# Substitutions in a minibinder against a DUF4911 protein

The target was a DUF4911 domain-containing protein from Bacillota.

Target sequence: MFDEDWVYFQAPPAEMTFINRIIEGCDYLGVVTALDGRKGLGFVRTTKDTAGETKEVLQSLPIPVRILSRQEALAAAGQQ

Starting minibinder: PLTLEEVREFVQYLRENPDVLFELSREYGDDFSIPAPVDASEDRPSYYGKIARDERGRRILFIIIVEVKGGIVTIEIIARELSQ

In silico complex, binder last:
């Protein structure tokens, strides 16, 4: 079950560990989970209160991160 | 030489005292490194984040990267302004 309120993203696969550690090191943002690590697809299990800040952190990293809708992320991962 | 415990304590101090991070960023810029000798073998990089507000209320993300290589620890500090 993939919540519409979570923050979905795509990044270079090699950077997934970096993203995970940064998000975990920023207090209270959420938990990073991979949808498809080979494609660099993942999401952060956020609340409505933390989703905005999480998007900002992801977009401020010194790596290319693309924020996706839930539908975009599931389609990219080949899920229904 | 430092121990890894002393390195971790210093990083935690920086995360708990963002005024120090701001002072360092004013002096050395938005992306700088602190090298020091360490009594440790090579280790995997460690990453830390801290969000803090500057005097004007802007939110700054500090990214702290710790890497040990060849008996030297390098602590890299990157500062990025977040949007409102």
């Amino acid at each position: 079950m993939f919540d519409e309120d979570w923050v979905y993203f795509q990044a270079p696969p090699a950077e997934m560990t970096f993203i995970n550690r940064i998000i975990e090191g920023c207090d209270y943002l959420g938990v990073v989970t991979a949808l498809d690590g080979r494609k660099g697809l993942g999401f952060v299990r956020t609340t409505k209160d933390t989703a905005g800040e999480t998007k900002e952190v992801l977009q401020s990293l010194p790596i290319p991160v693309r924020i996706l809708s839930r539908q975009e992320a599931l389609a990219a991962a080949g899920q229904q | 030489p430092l121990t890894l415990e002393e390195v971790r304590e210093f990083v935690q101090y920086l995360r708990e005292n963002p005024d120090v991070l701001f002072e360092l960023s004013r002096e050395y810029g938005d992306d700088f490194s602190i090298p020091a000798p360490v009594d440790a073998s090579e280790d995997r990089p460690s990453y830390y984040g801290k969000i803090a507000r500057d005097e004007r209320g802007r939110r700054i993300l500090f990214i702290i990267i710790v890497e040990v290589k060849g008996g030297i620890v390098t602590i890299e500090i990157i500062a990025r302004e977040l949007s409102q």

All structures were computed, and every statement about binding rests on a prediction of the interface, not on a measurement.

## Around the target's E53, E56 and R21

The first candidate combined R59->G, R80->M and L82->F in the binder, and the modelled interaction got weaker. R59 had formed salt bridges with target E53 and E56, L82 had rested against target V57, and R80 had grazed target S60 and P62. The new complex could not be placed reliably. Stripping the positive charge from an acidic patch was a plausible cause, though the substitutions could not be separated.

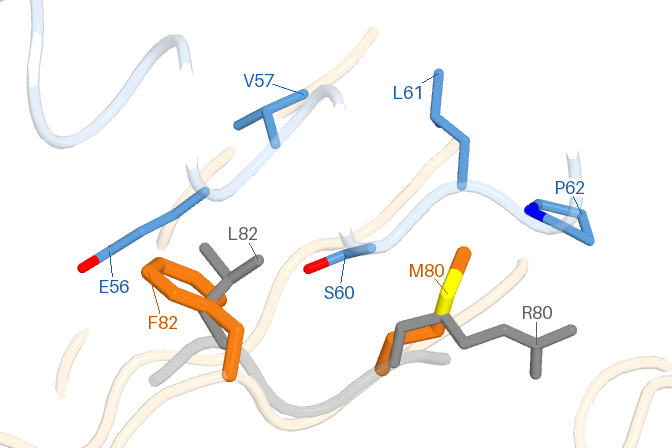
Binder L82->F and R80->M near target E56, V57, S60 and P62, with old side chains gray, new ones orange and target residues blue. Each close-up shows one of several predicted models, with close polar atoms joined by dashes; the text follows the consensus of the predictions, so the two can differ.

S83->H with Q84->R, at the binder's C-terminus, left the predicted binding about the same. Both original residues had only brushed target E56. H83 still did, while R84 made a backbone hydrogen bond with it. Elsewhere, the salt bridge from binder R15 to target D27 disappeared. The starting design remained the running best.

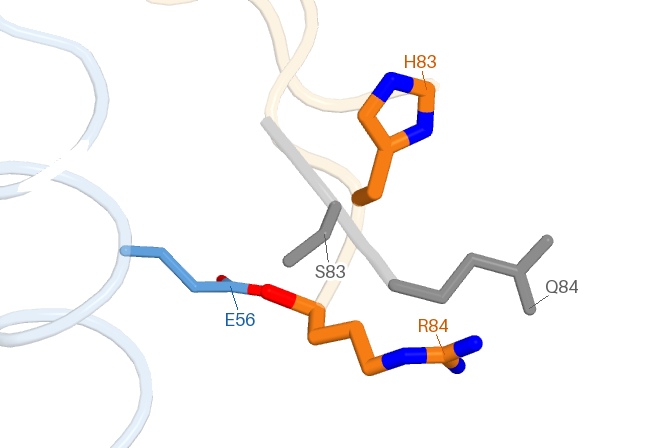
Binder Q84->R and S83->H beside target E56.

Pairing R44->E with I51->F brought a predicted loss. Binder R44, in a loop, had sat near the like charge of target R21, so an acid there made electrostatic sense. I51, on strand 2, had nestled against target C26, E53 and V57, where a rigid ring may have been too bulky. With no dependable model of the complex, that remained a guess.

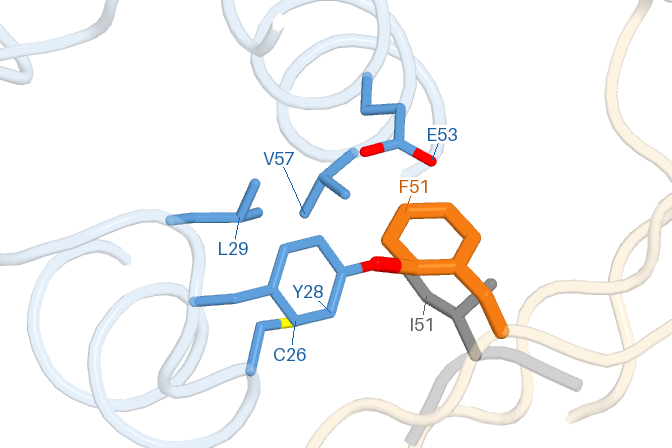
Binder I51->F among target C26, Y28, L29, E53 and V57.

The next candidate made the binder's tail aromatic with E81->Y, S83->F and Q84->W, and it weakened the modelled interaction. E81 had made glancing contact with target S60, and the other two with target E56. No clear binding mode emerged. Large rings may have been poorly suited to that polar stretch of helix.

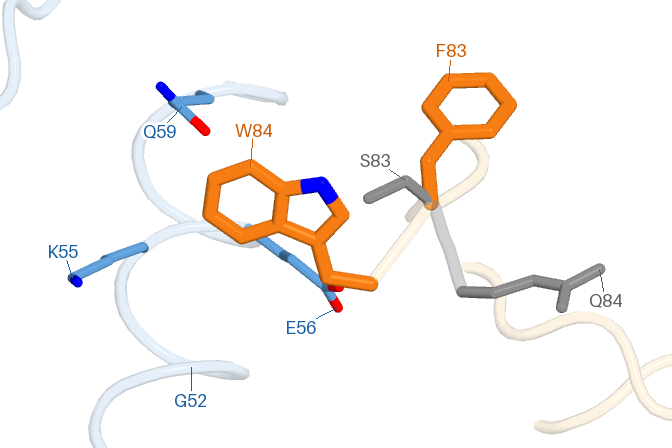
Binder Q84->W and S83->F, laid onto the earlier design's pose, near target G52, K55, E56 and Q59.

V20->E, R44->I and S83->R together gave neither a predicted gain nor a loss. Binder position 20, on helix 2, had no lasting target contact, and R83 skimmed target E56 as serine had. Isoleucine removed the like charge near target R21 without finding a partner. Binder I63 picked up target L61, while binder R15 again let go of target D27. Relieving the apparent repulsion seemed to count for little.

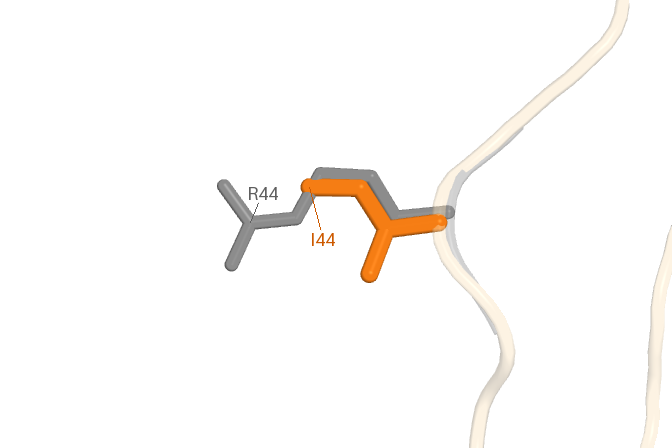
Binder R44->I, with the old binder laid onto the new pose and no target residue near enough to draw.

With R44->Q and R59->K, the modelled interaction was again essentially unchanged. Binder Q44 held no steady contact. On strand 3, K59 lay against target E53 but lacked arginine's salt bridges, and binder R80 settled against target S60. A long, positive side chain at 59 thus appeared tolerable even without those specific pairings. Neither substitution was kept.

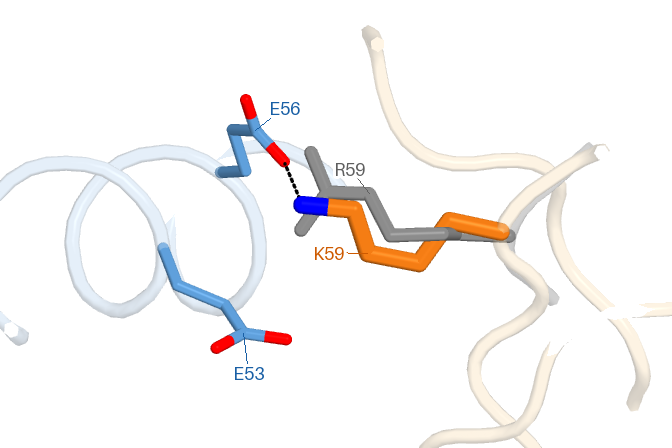
Binder R59->K facing target E53 and E56.

## The binder's strands and flanking loops

A predicted loss followed P45->I, L61->Y and E81->T. Binder P45 had made a backbone hydrogen bond with target R21. Binder L61, on strand 3, had lightly met target C26, V57, S60 and L61, and E81 had just reached target S60. The candidate's placement was uncertain. Losing proline might have loosened the loop, or tyrosine might have crowded the space between sheet and helices.

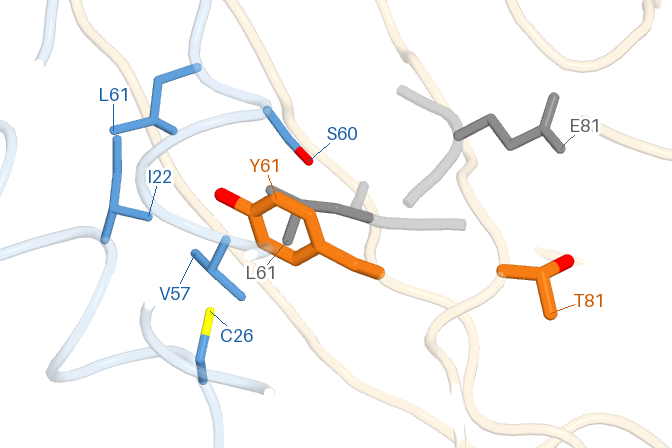
Binder L61->Y and E81->T with target I22, C26, V57, S60 and L61.

The candidate carrying Y47->F, L61->S and S83->R also had a weaker modelled interaction. Binder Y47, on strand 2, had lain across target F18, R21 and I22. Phenylalanine kept the ring but dropped the hydroxyl, while serine at binder position 61 removed hydrophobic surface near target V57. No trustworthy structure distinguished these explanations, though S83->R was a less likely culprit, having already appeared in a neutral candidate.

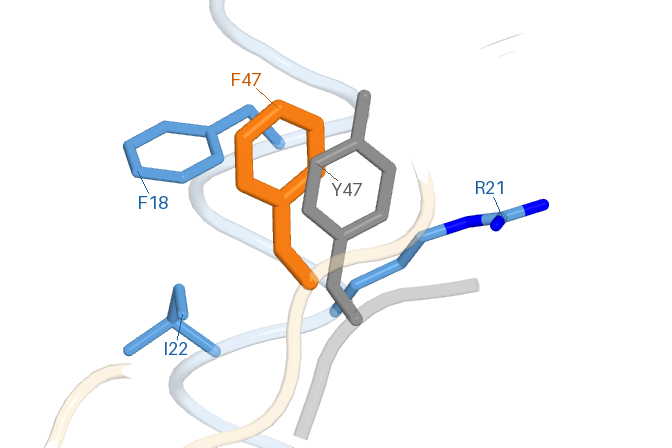
Binder Y47->F against target F18, R21 and I22.

Combining G49->Y, I63->L and S83->R produced a predicted loss. Binder G49 had sat just within reach of target G25 and C26, and I63 had made hydrophobic contact with target F18 and I22. Facing glycines allow a strand and a helix to approach closely, so tyrosine may have wedged them apart. Leucine's different branching could also have mattered, but the complex was too uncertain to tell.

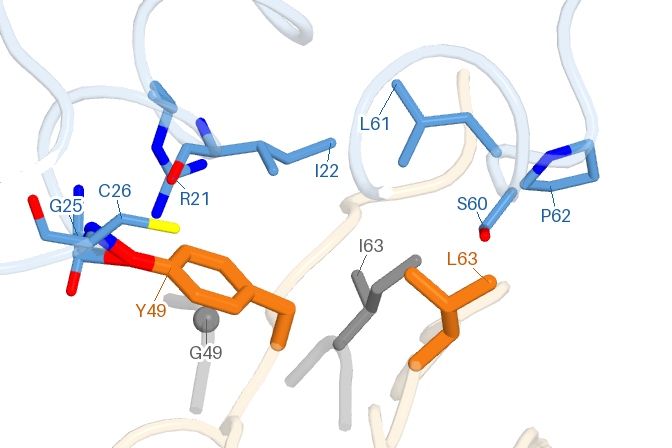
Binder G49->Y and I63->L near target R21, I22, G25, C26, L61 and P62.

G70->D with S83->R made no appreciable difference to the modelled interaction. Binder position 70, in a loop, had no persistent target contact before or after. R83 only grazed target E56, so an opposite charge nearby was not enough to produce a salt bridge. The starting design was still the running best.

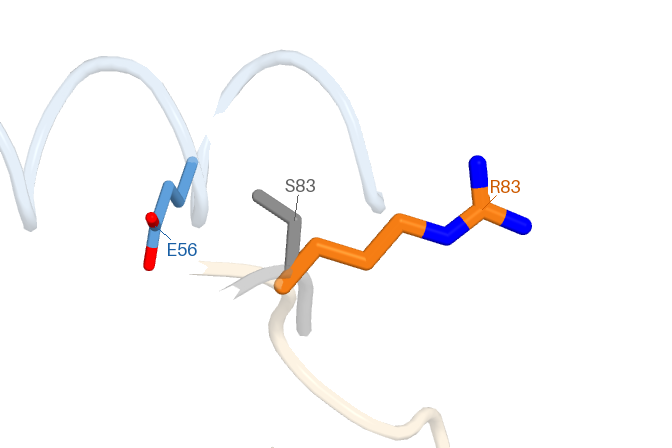
Binder S83->R next to target E56.

When Y47->H was joined by R59->P, the modelled interaction weakened. No convincing arrangement of the complex was found, but both binder positions had been well engaged. Histidine offered a smaller, more polar ring to target F18, R21 and I22. Proline removed the charge paired with target E53 and E56 and, lacking a backbone NH, may also have disturbed strand 3.

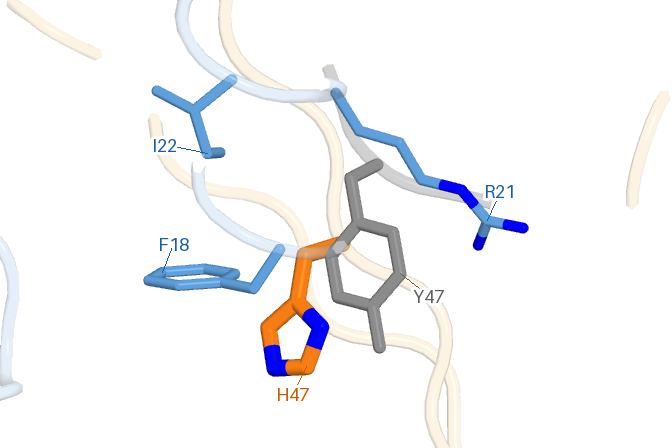
Binder Y47->H beside target F18, R21 and I22.

## The rim near target G25, C26 and S60

R15->K and K50->F gave a large predicted gain. On binder helix 1, R15 had hydrogen-bonded to the backbone of target G25 and paired with target D27, whereas K15 kept no steady contact. On strand 2, K50 had brushed target C26, and F50 lightly met both G25 and C26. Binder I63 gained contact with target P62.

These contacts hardly explained so large a change. Phenylalanine suits β-strands and might have steadied the sheet or altered its seating, but neither substitution was tested alone. Both were carried forward in the new running best.

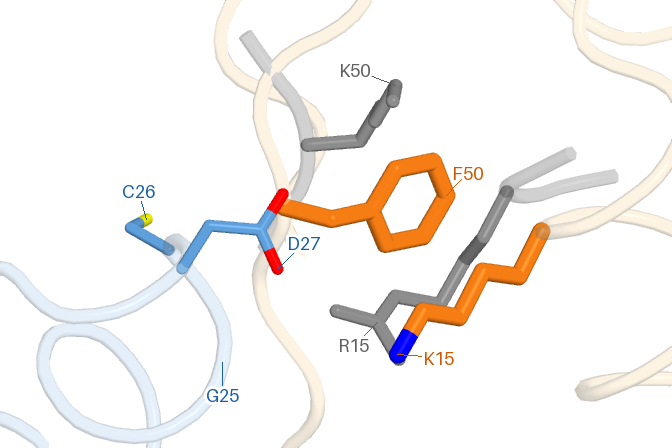
Binder R15->K and K50->F near target G25, C26 and D27.

Adding R44->Q and E81->Q made the modelled interaction stronger. Binder position 44 had no stable target contact with either side chain, and Q81 skimmed target S60 just as E81 had, so the contacts offered no explanation. R44->Q had earlier been part of a neutral candidate, but with a different partner and background, which left the credit unassigned. This candidate became the running best.

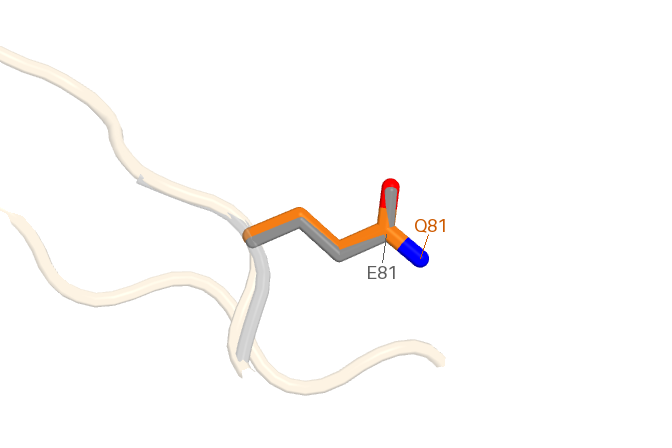
Binder E81->Q, with no target residue close enough to be shown.

## The sheet facing target F18, E53 and V57, and its surroundings

Y47->Q together with I51->K resulted in a predicted loss. Binder Q47 still lay against target F18 and R21 and added a hydrogen bond to R21. K51 stayed against target C26 and formed a salt bridge with target E53. Binder P45 and S83 gained backbone hydrogen bonds with target R21 and E56, respectively, and R80 shifted from target P62 to S60. However, binder R59 lost its bridge to target E56, and I63 lost target P62. The new polar contacts, which carry a cost in shed water, apparently did not repay what was given up.

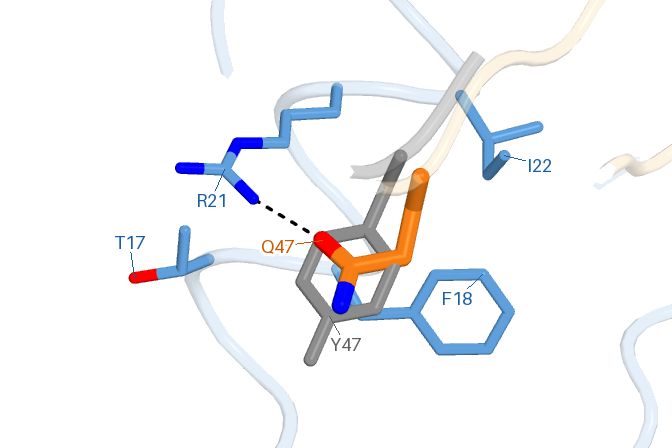
Binder Y47->Q with target T17, F18, R21 and I22.

The modelled interaction became much weaker with Y48->A and R59->V. Binder position 48 touched target I22 only marginally, before and after. The short, uncharged V59 lost the salt bridges to target E53 and E56, while binder I63 came away from target P62 and L82 from target V57. This fitted a need for reach and positive charge at 59, although removing the Y48 ring could also have destabilized the binder.

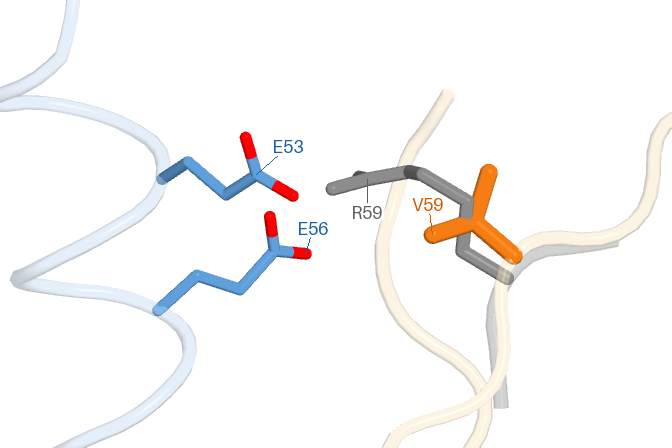
Binder R59->V opposite target E53 and E56.

Y47->F, I51->T and L82->R led to a large predicted loss. In the running best, Y47 had leaned on target F18 and R21, I51 on target C26 and E53, and L82 on target E56 and V57. The candidate had no reliable docked arrangement. Threonine and arginine may have spoiled nonpolar contacts, even with an acid close to position 82, and the role of the tyrosine hydroxyl again went unresolved.

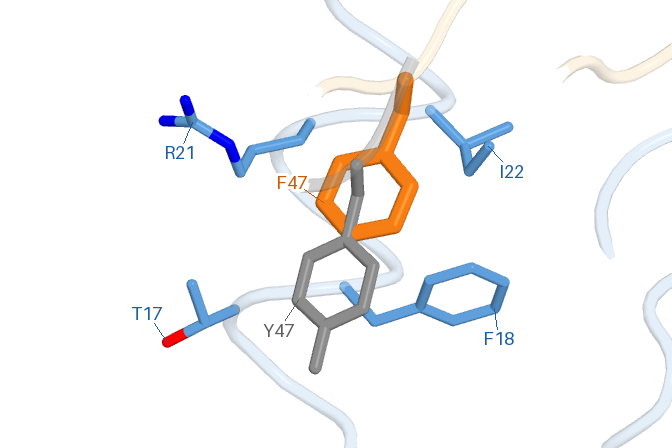
Binder Y47->F near target T17, F18, R21 and I22.

The binder substitutions L24->M, S46->E and R56->E yielded a predicted gain. They lay on helix 2, on strand 2 and in a loop, respectively, and none held a steady target contact before or after. Any effect was presumably indirect, perhaps through the binder's own packing or its more negative charge. All three passed into the running best.

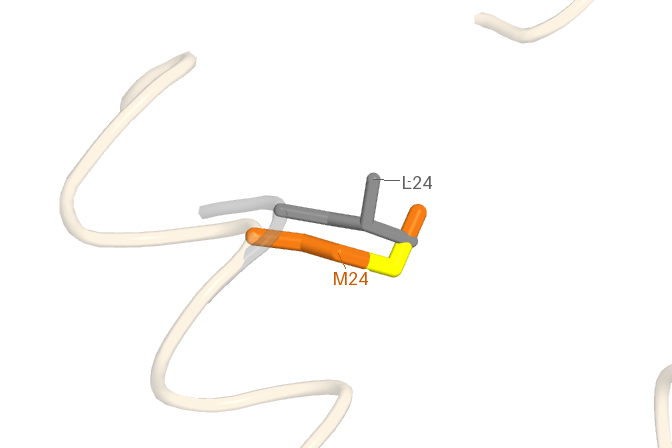
Binder L24->M, with no target residue within drawing distance.

With L61->V and L82->Y in the binder, the modelled interaction got far weaker. Both leucines had rested on target V57, with L82 also against target E56, and the altered binder could not be positioned with confidence. Valine may have been too short to reach, or tyrosine too large to fit. Neither was carried forward.

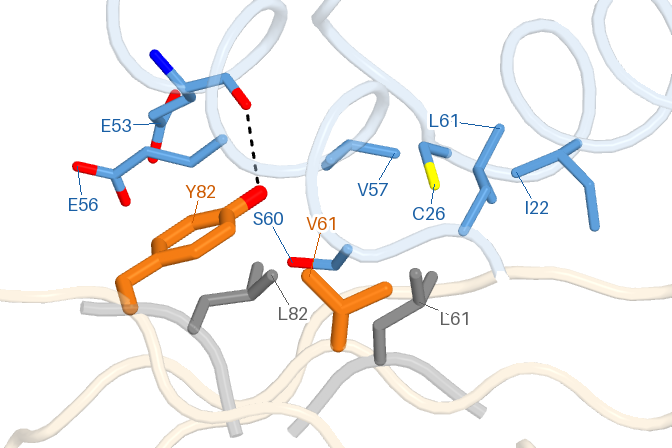
Binder L82->Y and L61->V among target I22, C26, E53, E56, V57, S60 and L61.

## The interface as a whole

The best design overall carried R15->K, L24->M, R44->Q, S46->E, K50->F, R56->E and E81->Q. It showed a large predicted gain over the start, and its interface was modelled with confidence.

Final sequence: PLTLEEVREFVQYLKENPDVLFEMSREYGDDFSIPAPVDASEDQPEYYGFIARDEEGRRILFIIIVEVKGGIVTIEIIARQLSQ

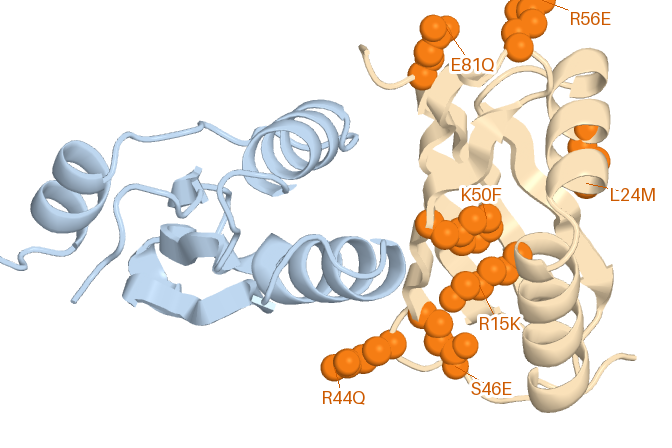
The whole final complex, with the target pale blue, the binder pale orange and side chains that differ from the start as orange spheres.

The predictions favored a largely hydrophobic sheet laid against the target's helices. Binder Y47 supplied an aromatic ring for target F18 and R21, and I51 an aliphatic group for target C26 and E53. Binder I63 met target F18, I22, L61 and P62, while binder L61 and L82 covered target V57. Long, basic side chains completed the site: binder R59 paired with target E53 and E56, with lysine apparently tolerated there, and binder R80 hydrogen-bonded to the backbone of target S60 while lying against P62.

The predictions disfavored candidates that removed the charge at binder position 59, changed the shape or polarity of the hydrophobic contact residues, put bulk at G49 or loaded the tail with aromatic rings. Because substitutions always came in groups, each of these preferences was an inference. Extra hydrogen bonds and salt bridges were no guarantee of improvement. Every predicted gain came from keeping the central side chains and changing positions at the rim of the interface or beyond it.